# Editing a nanobody against Nocardia FosB

The target was the metallothiol transferase FosB from Nocardia, possibly a single domain of it: MYIRMRIAYFSEVAVTIVLNHTIVPAADRHAAATFFADLLGLAVGGQIGPFAPVRVNDDLTLDFDDRVTVVPGHYGFLVDADTFDALLRRLARQPEVDFGSGVEHGWDRAINQLAGGRGVYVRAPDGHSYEFFTAAP

The starting nanobody, numbered sequentially along its chain: QVQLQESGGGLVQPGGSLRLSCAASGSISGDYISGWYRQVPGKERELVATIESDGSTDFADSARGRFTISRGNAKNTVYLQMNNLKPEDTAVYYCWSFYLGSNFKFTWGQGTQVTVSS

In silico complex, binder last:
Amino acid sequence: MYIRMRIAYFSEVAVTIVLNHTIVPAADRHAAATFFADLLGLAVGGQIGPFAPVRVNDDLTLDFDDRVTVVPGHYGFLVDADTFDALLRRLARQPEVDFGSGVEHGWDRAINQLAGGRGVYVRAPDGHSYEFFTAAP
Amino acid sequence: QVQLQESGGGLVQPGGSLRLSCAASGSISGDYISGWYRQVPGKERELVATIESDGSTDFADSARGRFTISRGNAKNTVYLQMNNLKPEDTAVYYCWSFYLGSNFKFTWGQGTQVTVSS
């Protein structure tokens, strides 16, 4: 069973419901947080209770937790073009990291152009799929 | 389709030097990054060096100060100059290239063996 998490987007709509934080299961919370943060040039925050936190933006924190069973999940992020280009440059420097154009294409080390933008799927060591795109599907 | 061909590996004594070459087939246009990684059987791959399209370079700590990376005049060949080689540099060395553009492509070669031994 897939666990899908919806990342709230900021728009002209009144901000009455915002996903503020979510738990990301991990085998090692610090390693998982560092892997994710390094993809986007973010920082791992100081440990808060049992979590290794990564503040993704003003609204969202990912809390990496190694006390739970890891079931691979999917996390999608809308990013600007500069962030996407920086991500690709970081992936090129990490030959051990799998990425690809879509789950149905395997980890083919390509990007997609869905919705008129660019997109990529990155496989985390724990099996999670991190998706980054410049135009929302 | 771009293909990469490594050459220049071999057996060398400690303290010696080798120059690895990586030739790309076809013309390269646009922004791109090239580099080398290495792998000892049974161990994780290790990034060795990178070179940007503007000539900027970076190195893993294990290679810094002993290795240099450069491109040929036509920019379709990448060189790794390895000096003061040590037994721990023994590995299969793979070149790779990353091309930015509407049809993004990441490519790597078949590898070349470097063995540093008496």

All structures and outcomes here were computed rather than measured, with each edit judged by how convincing its predicted interface was.

## Round 1: L100Y + F104H

We begin with L100Y + F104H, both in the binder's CDR3, which weakened the modelled interaction. Each edit made a greasy side chain more polar. Neither the starting design nor this variant settled into a reliable position on the target, so we had no contacts to explain the decline. The starting design remained the baseline, our best design so far.

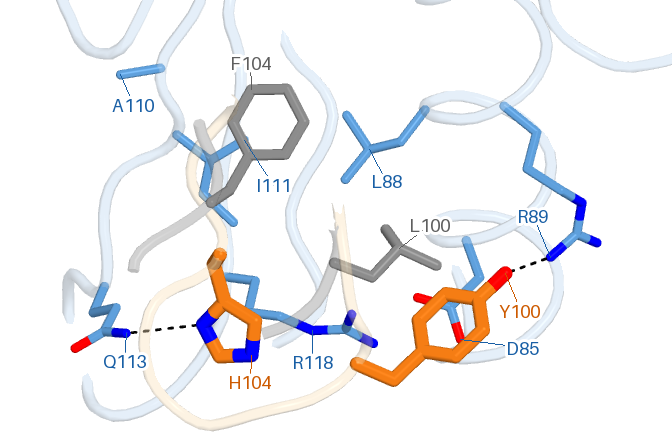
L100Y + F104H near target Leu88, Arg89 and Ile111, with old side chains in gray, new ones in orange and target residues in blue. Each close-up shows one of several predicted models, with close polar atoms joined by dashes; a bond that most other predictions lack is treated as absent in the text.

## Round 2: F98V + L100Y

With F98V + L100Y, again in CDR3, predicted affinity decreased. The pair removed an aromatic ring from one position and added one two residues along. The binder's placement was still uncertain, leaving no structural explanation, and the baseline stood.

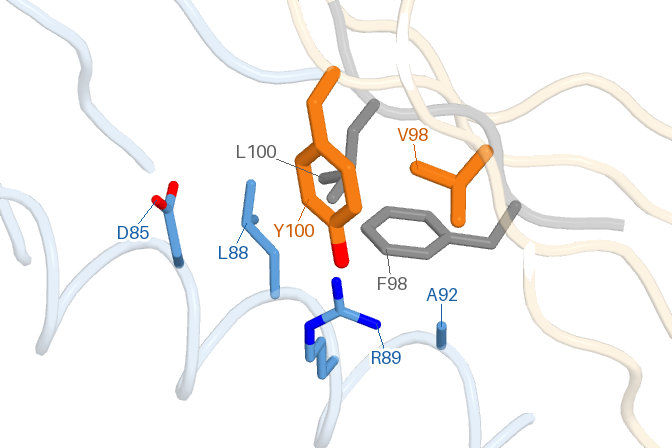
F98V + L100Y with target Asp85, Leu88, Arg89 and Ala92.

## Round 3: F98W

F98W left the modelled interaction essentially unchanged. Tryptophan offered CDR3 a broader ring system, but the prediction still found no dependable way to dock the binder. The edit was not kept.

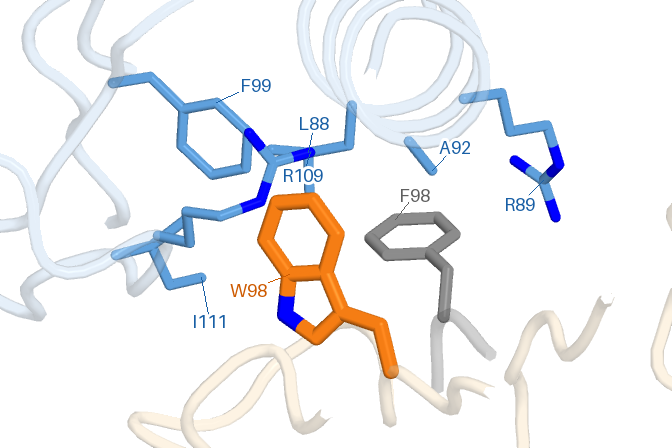
F98W with target Leu88, Arg89, Ala92 and Phe99.

## Round 4: L100G

Next came L100G, and predicted affinity fell. Glycine strips away the side chain and tends to loosen a loop. Either effect could have mattered, but without a trustworthy complex we could not tell. The starting design stayed in place.

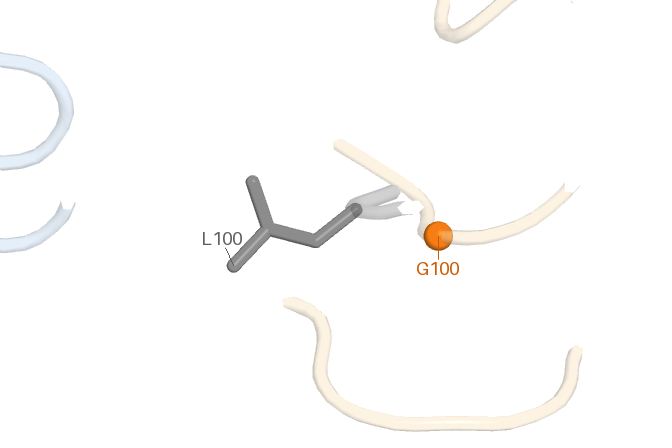
L100G, with the old binder laid onto the new pose and no target residue near enough to draw.

## Round 5: I33E + F106E

I33E + F106E, in CDR1 and CDR3 respectively, strengthened the modelled interaction. Now there was a well-defined complex to look at. The binder's Glu33 formed salt bridges with Arg89 and Arg93 on a target helix. Its Glu106 lay against target Ala92 and paired with Arg109 in a target loop.

Two hydrophobic residues had become acids facing an arginine-rich surface, so charge complementarity was the likely explanation, though we could not divide the credit between them. Both edits entered the baseline.

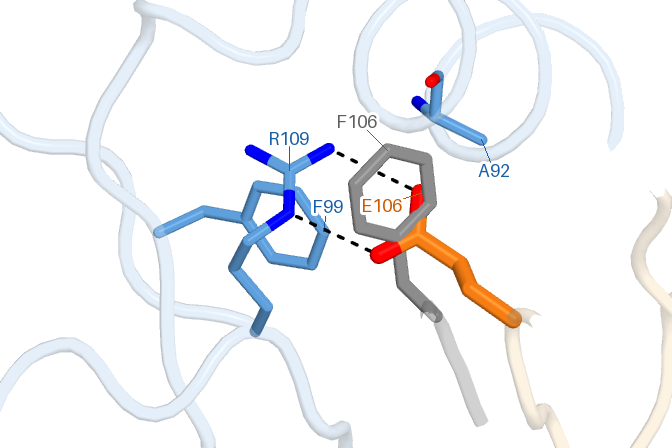
F106E with target Ala92, Phe99 and Arg109.

## Round 6: L100Y

On the new baseline, L100Y alone sharply decreased predicted affinity. The binder's Leu100 had rested against Leu88 and Arg89 of the target helix, and with tyrosine the complex lost its defined arrangement. Perhaps the longer, stiffer side chain was hard to accommodate among the neighbours it had in this design. Leucine stayed.

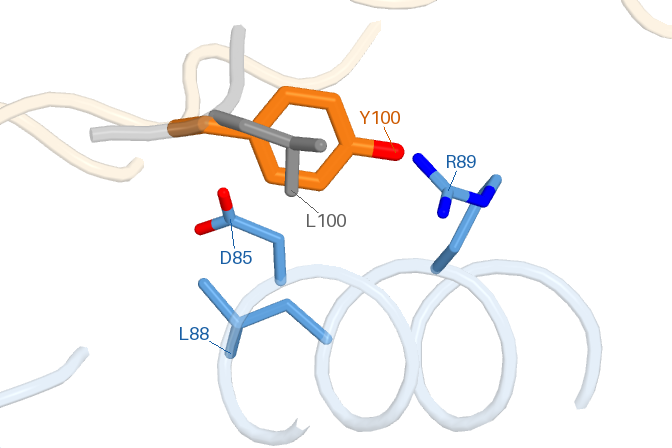
L100Y with target Asp85, Leu88 and Arg89.

## Round 7: S102T + F104E

The modelled interaction became much weaker with S102T + F104E in CDR3. The binder's Ser102 had made a backbone-mediated hydrogen bond to target Gln113, while its Phe104 had nestled among target Leu88, Ala92, Phe99 and Ile111. The variant could not be placed reliably.

Notice that those four residues are all nonpolar. A carboxylate would be costly to bury there, even with arginines elsewhere on the surface, though threonine's extra branch may also have disturbed the loop. Both edits were dropped.

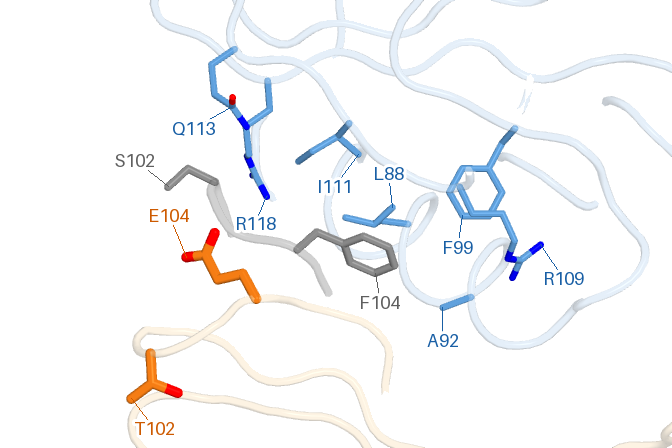
S102T + F104E laid onto the earlier pose, with target Leu88, Phe99, Ile111 and Gln113.

## Round 8: E33Y + F98I

E33Y + F98I brought a large drop in predicted affinity. The binder's Glu33 had bridged target Arg89 and Arg93, and its Phe98 had leaned on target Arg89 and Ala92. After the edits, no clear binding mode remained. Tyrosine cannot supply a salt bridge, which plausibly hurt, but the loss of the ring at 98 was mixed into the same result. The baseline held.

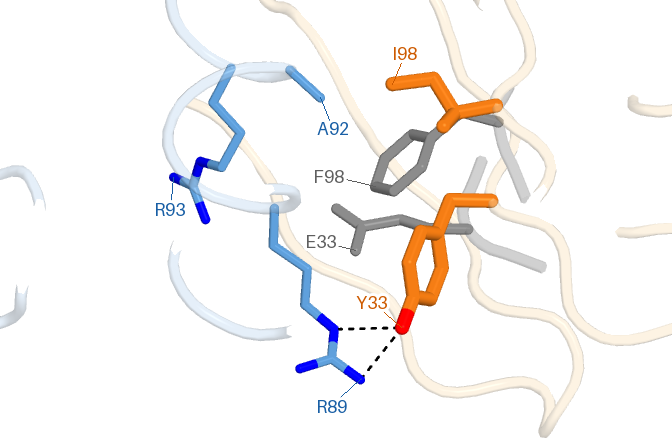
E33Y + F98I with target Arg89, Ala92 and Arg93.

## Round 9: D58R

With D58R in CDR2, predicted affinity increased. The binder's Asp58 had made no consistent contact, whereas Arg58 lay against target Arg93, bringing two positive charges close together. Elsewhere, binder Asn103 gained a hydrogen bond to target Gln113. The binder's Glu33 lost its bridge to target Arg89, and its Glu106 came away from target Ala92.

These contacts did not readily explain the gain. Arginines can stack their flat ends, especially when nearby acids offset the repulsion, and that may have happened here. Arg58 was carried forward.

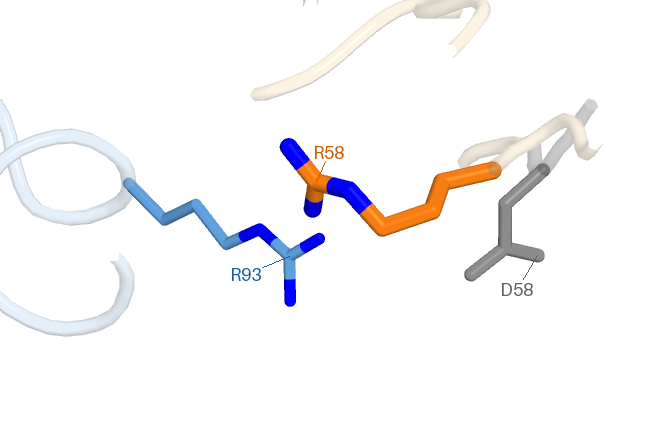
D58R with target Arg93, the old binder laid onto the new pose.

## Round 10: F104Y

F104Y made the modelled interaction weaker. The binder's Tyr104 touched the same target residues as phenylalanine had: Leu88, Ala92, Phe99 and Ile111. The only chemical difference was a hydroxyl, so we might infer that this nonpolar patch gave little in return for a polar group. Phe104 was retained.

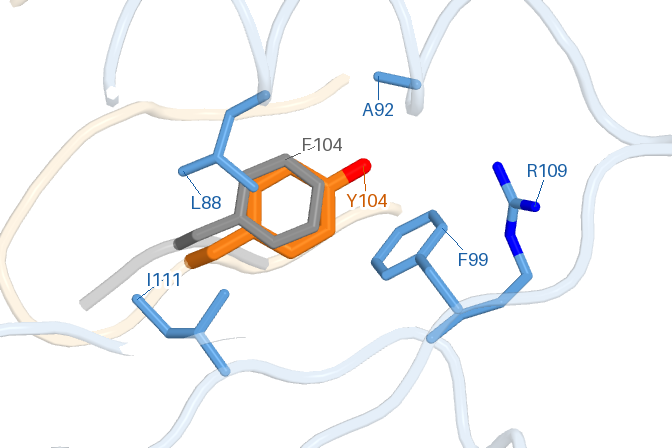
F104Y with target Leu88, Ala92, Phe99 and Ile111.

## Round 11: L100V + F104R

Predicted affinity fell steeply for L100V + F104R. The binder's Leu100 had covered target Leu88 and Arg89, with its Phe104 on the adjoining hydrophobic patch, and the variant had no settled position at all. Valine shortened one side chain while arginine put a charge on the other. Either could have spoiled the packing, and neither was kept.

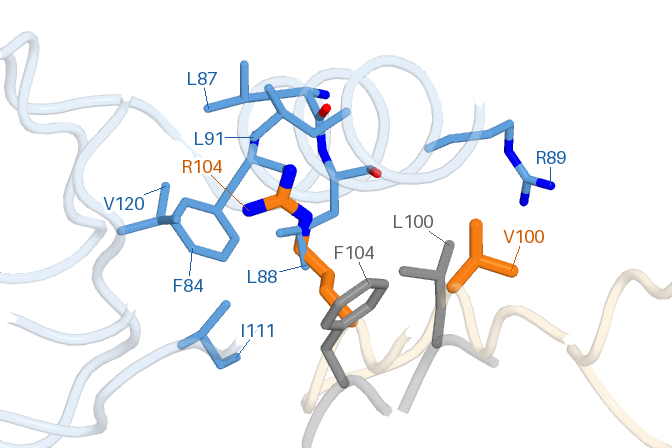
L100V + F104R laid onto the earlier pose, with target Leu88, Arg89, Leu91 and Ile111.

## Round 12: L100Y + F104Y

For L100Y + F104Y, the modelled interaction weakened. The binder's Tyr100 kept leucine's contacts with target Leu88 and Arg89 and added Ala92. Its Tyr104 hydrogen-bonded to target Arg118 and still touched Leu88 and Ile111, but no longer Ala92 or Phe99.

The neighbours shifted too. Binder Phe98 moved from target Arg89 to Leu88 and Phe99, binder Trp96 left target Arg93, and binder Asn103 lost its bond to target Gln113. The new contacts apparently did not pay for this rearrangement, and the baseline was unchanged.

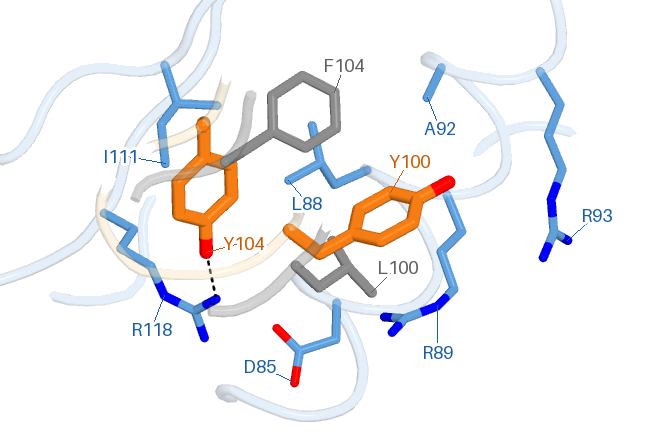
L100Y + F104Y with target Leu88, Arg89, Ala92, Ile111 and Arg118.

## Round 13: E33I + F98V

E33I + F98V lowered predicted affinity. At binder position 33, the salt bridge to target Arg93 gave way to simple packing against Arg89. The smaller Val98 kept target Ala92 but no longer reached Arg89.

Binder Tyr37 gained a hydrogen bond to the backbone of target Ala92, but the binder's Glu44, Trp96 and Trp108 parted from target Glu96, Arg93 and Pro95, respectively. Losing the acid was a plausible cause, although it was not tested alone. We kept the baseline.

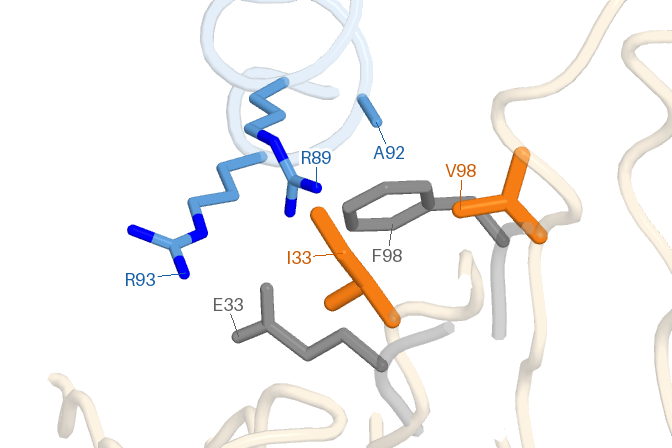
E33I + F98V with target Arg89, Ala92 and Arg93.

## Round 14: F98V + L100Y

F98V + L100Y, now alongside Glu33, Arg58 and Glu106, made the modelled interaction much stronger. The binder's Val98 only grazed target Ala92, where phenylalanine had pressed on both Arg89 and Ala92. Its Tyr100 spread across target Leu88, Arg89 and Ala92. Framework Tyr37 of the binder also came against target Arg93, while binder Asn103 lost its bond to target Gln113.

One reading is that shrinking residue 98 made room for tyrosine along the helix. That would fit rounds 6 and 12, where Tyr100 fared poorly beside Phe98. Yet this same pair had lowered predicted affinity in round 2, so its benefit seemed to depend on the edits adopted since. Both edits joined the baseline.

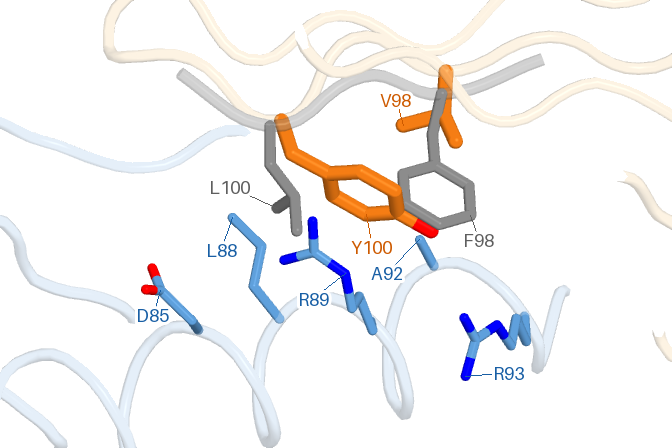
F98V + L100Y with target Leu88, Arg89, Ala92 and Arg93.

## Round 15: R58W + Y100E

With R58W + Y100E, predicted affinity decreased greatly. The binder's Arg58 had lain against target Arg93 and its Tyr100 across target Leu88, Arg89 and Ala92, but the variant had no dependable docking position. Glutamate probably made a poor cover for that largely nonpolar stretch of helix, and tryptophan may have been an awkward substitute at 58. Neither edit was adopted.

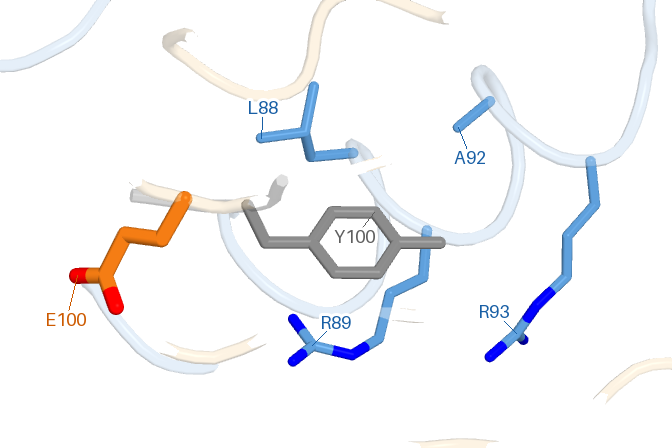
Y100E laid onto the earlier pose, with target Leu88, Arg89, Ala92 and Arg93.

## Round 16: S102T + F104G

S102T + F104G greatly weakened the modelled interaction. The binder's Ser102 had been hydrogen-bonded to target Gln113 and its Phe104 seated in the hydrophobic patch, and now the complex became ill-defined. Glycine left nothing to fill that patch, a likely reason for the decline. Because threonine only ever appeared alongside an edit at 104, its own effect remained unknown. The baseline stayed.

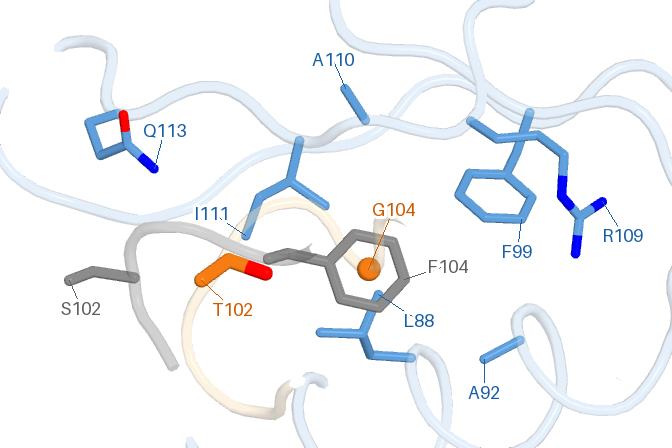
S102T + F104G laid onto the earlier pose, with target Leu88, Phe99, Ile111 and Gln113.

## Round 17: R58G + Y100F

R58G + Y100F produced a large decrease in predicted affinity. The binder's Gly58 made no consistent contact where arginine had met target Arg93. Its Phe100 preserved tyrosine's contacts with target Leu88, Arg89 and Ala92, and its Val98 settled closer against target Ala92. That pointed toward the missing arginine, in keeping with round 9, although the lost hydroxyl could also have mattered. Both edits were set aside.

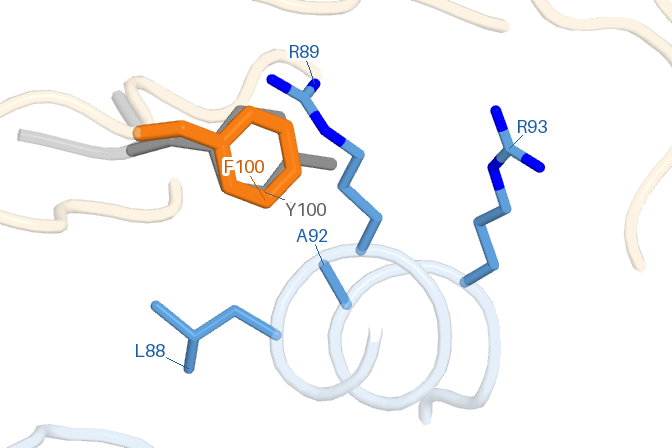
Y100F with target Leu88, Arg89, Ala92 and Arg93.

## What this target wants from a binder

The best design came from round 14 and carried I33E + D58R + F98V + L100Y + F106E. It had a well-defined modelled interface and far higher predicted affinity than the start.

Its sequence was: QVQLQESGGGLVQPGGSLRLSCAASGSISGDYESGWYRQVPGKERELVATIESDGSTRFADSARGRFTISRGNAKNTVYLQMNNLKPEDTAVYYCWSVYYGSNFKETWGQGTQVTVSS

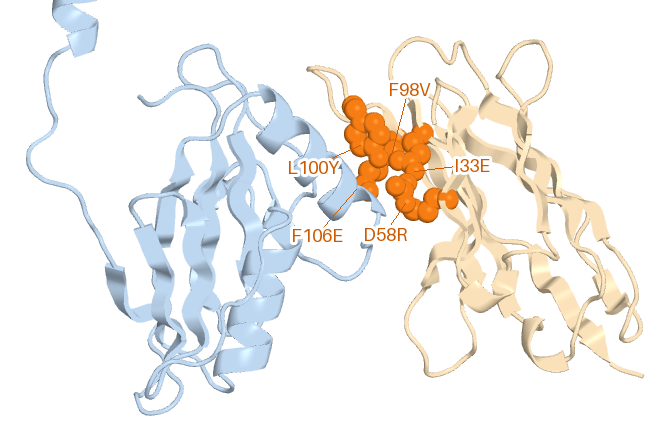
The whole final complex, with the target in pale blue, the binder in pale orange and side chains that differ from the start as orange spheres.

The predictions favored acids facing the target's arginines. In the final complex, binder Asp31 paired with target Arg89, Glu33 with Arg93, Glu52 with both, and Glu106 with Arg109. The exception was binder Arg58, which was preferred to aspartate despite lying beside target Arg93.

They also favored aromatic packing. Binder Phe104 occupied the patch formed by target Leu88, Ala92, Phe99 and Ile111, while binder Tyr100 covered the helix, provided it came with the small Val98 and the earlier edits. Around them, never edited, binder Trp96 met target Ala92 and Arg93, and the framework's Tyr37 and Trp108 met target Pro95. Binder Ser102 kept its hydrogen bond to target Gln113.

As for what to avoid, every design that replaced the binder's Phe104 did worse in the predictions, even with a change as small as a hydroxyl. So did those that gave up Glu33 or Arg58, or put a small or acidic residue at 100, though most of that evidence came from paired edits. The predictions favored keeping charge off the hydrophobic patch and choosing residues 98 and 100 together.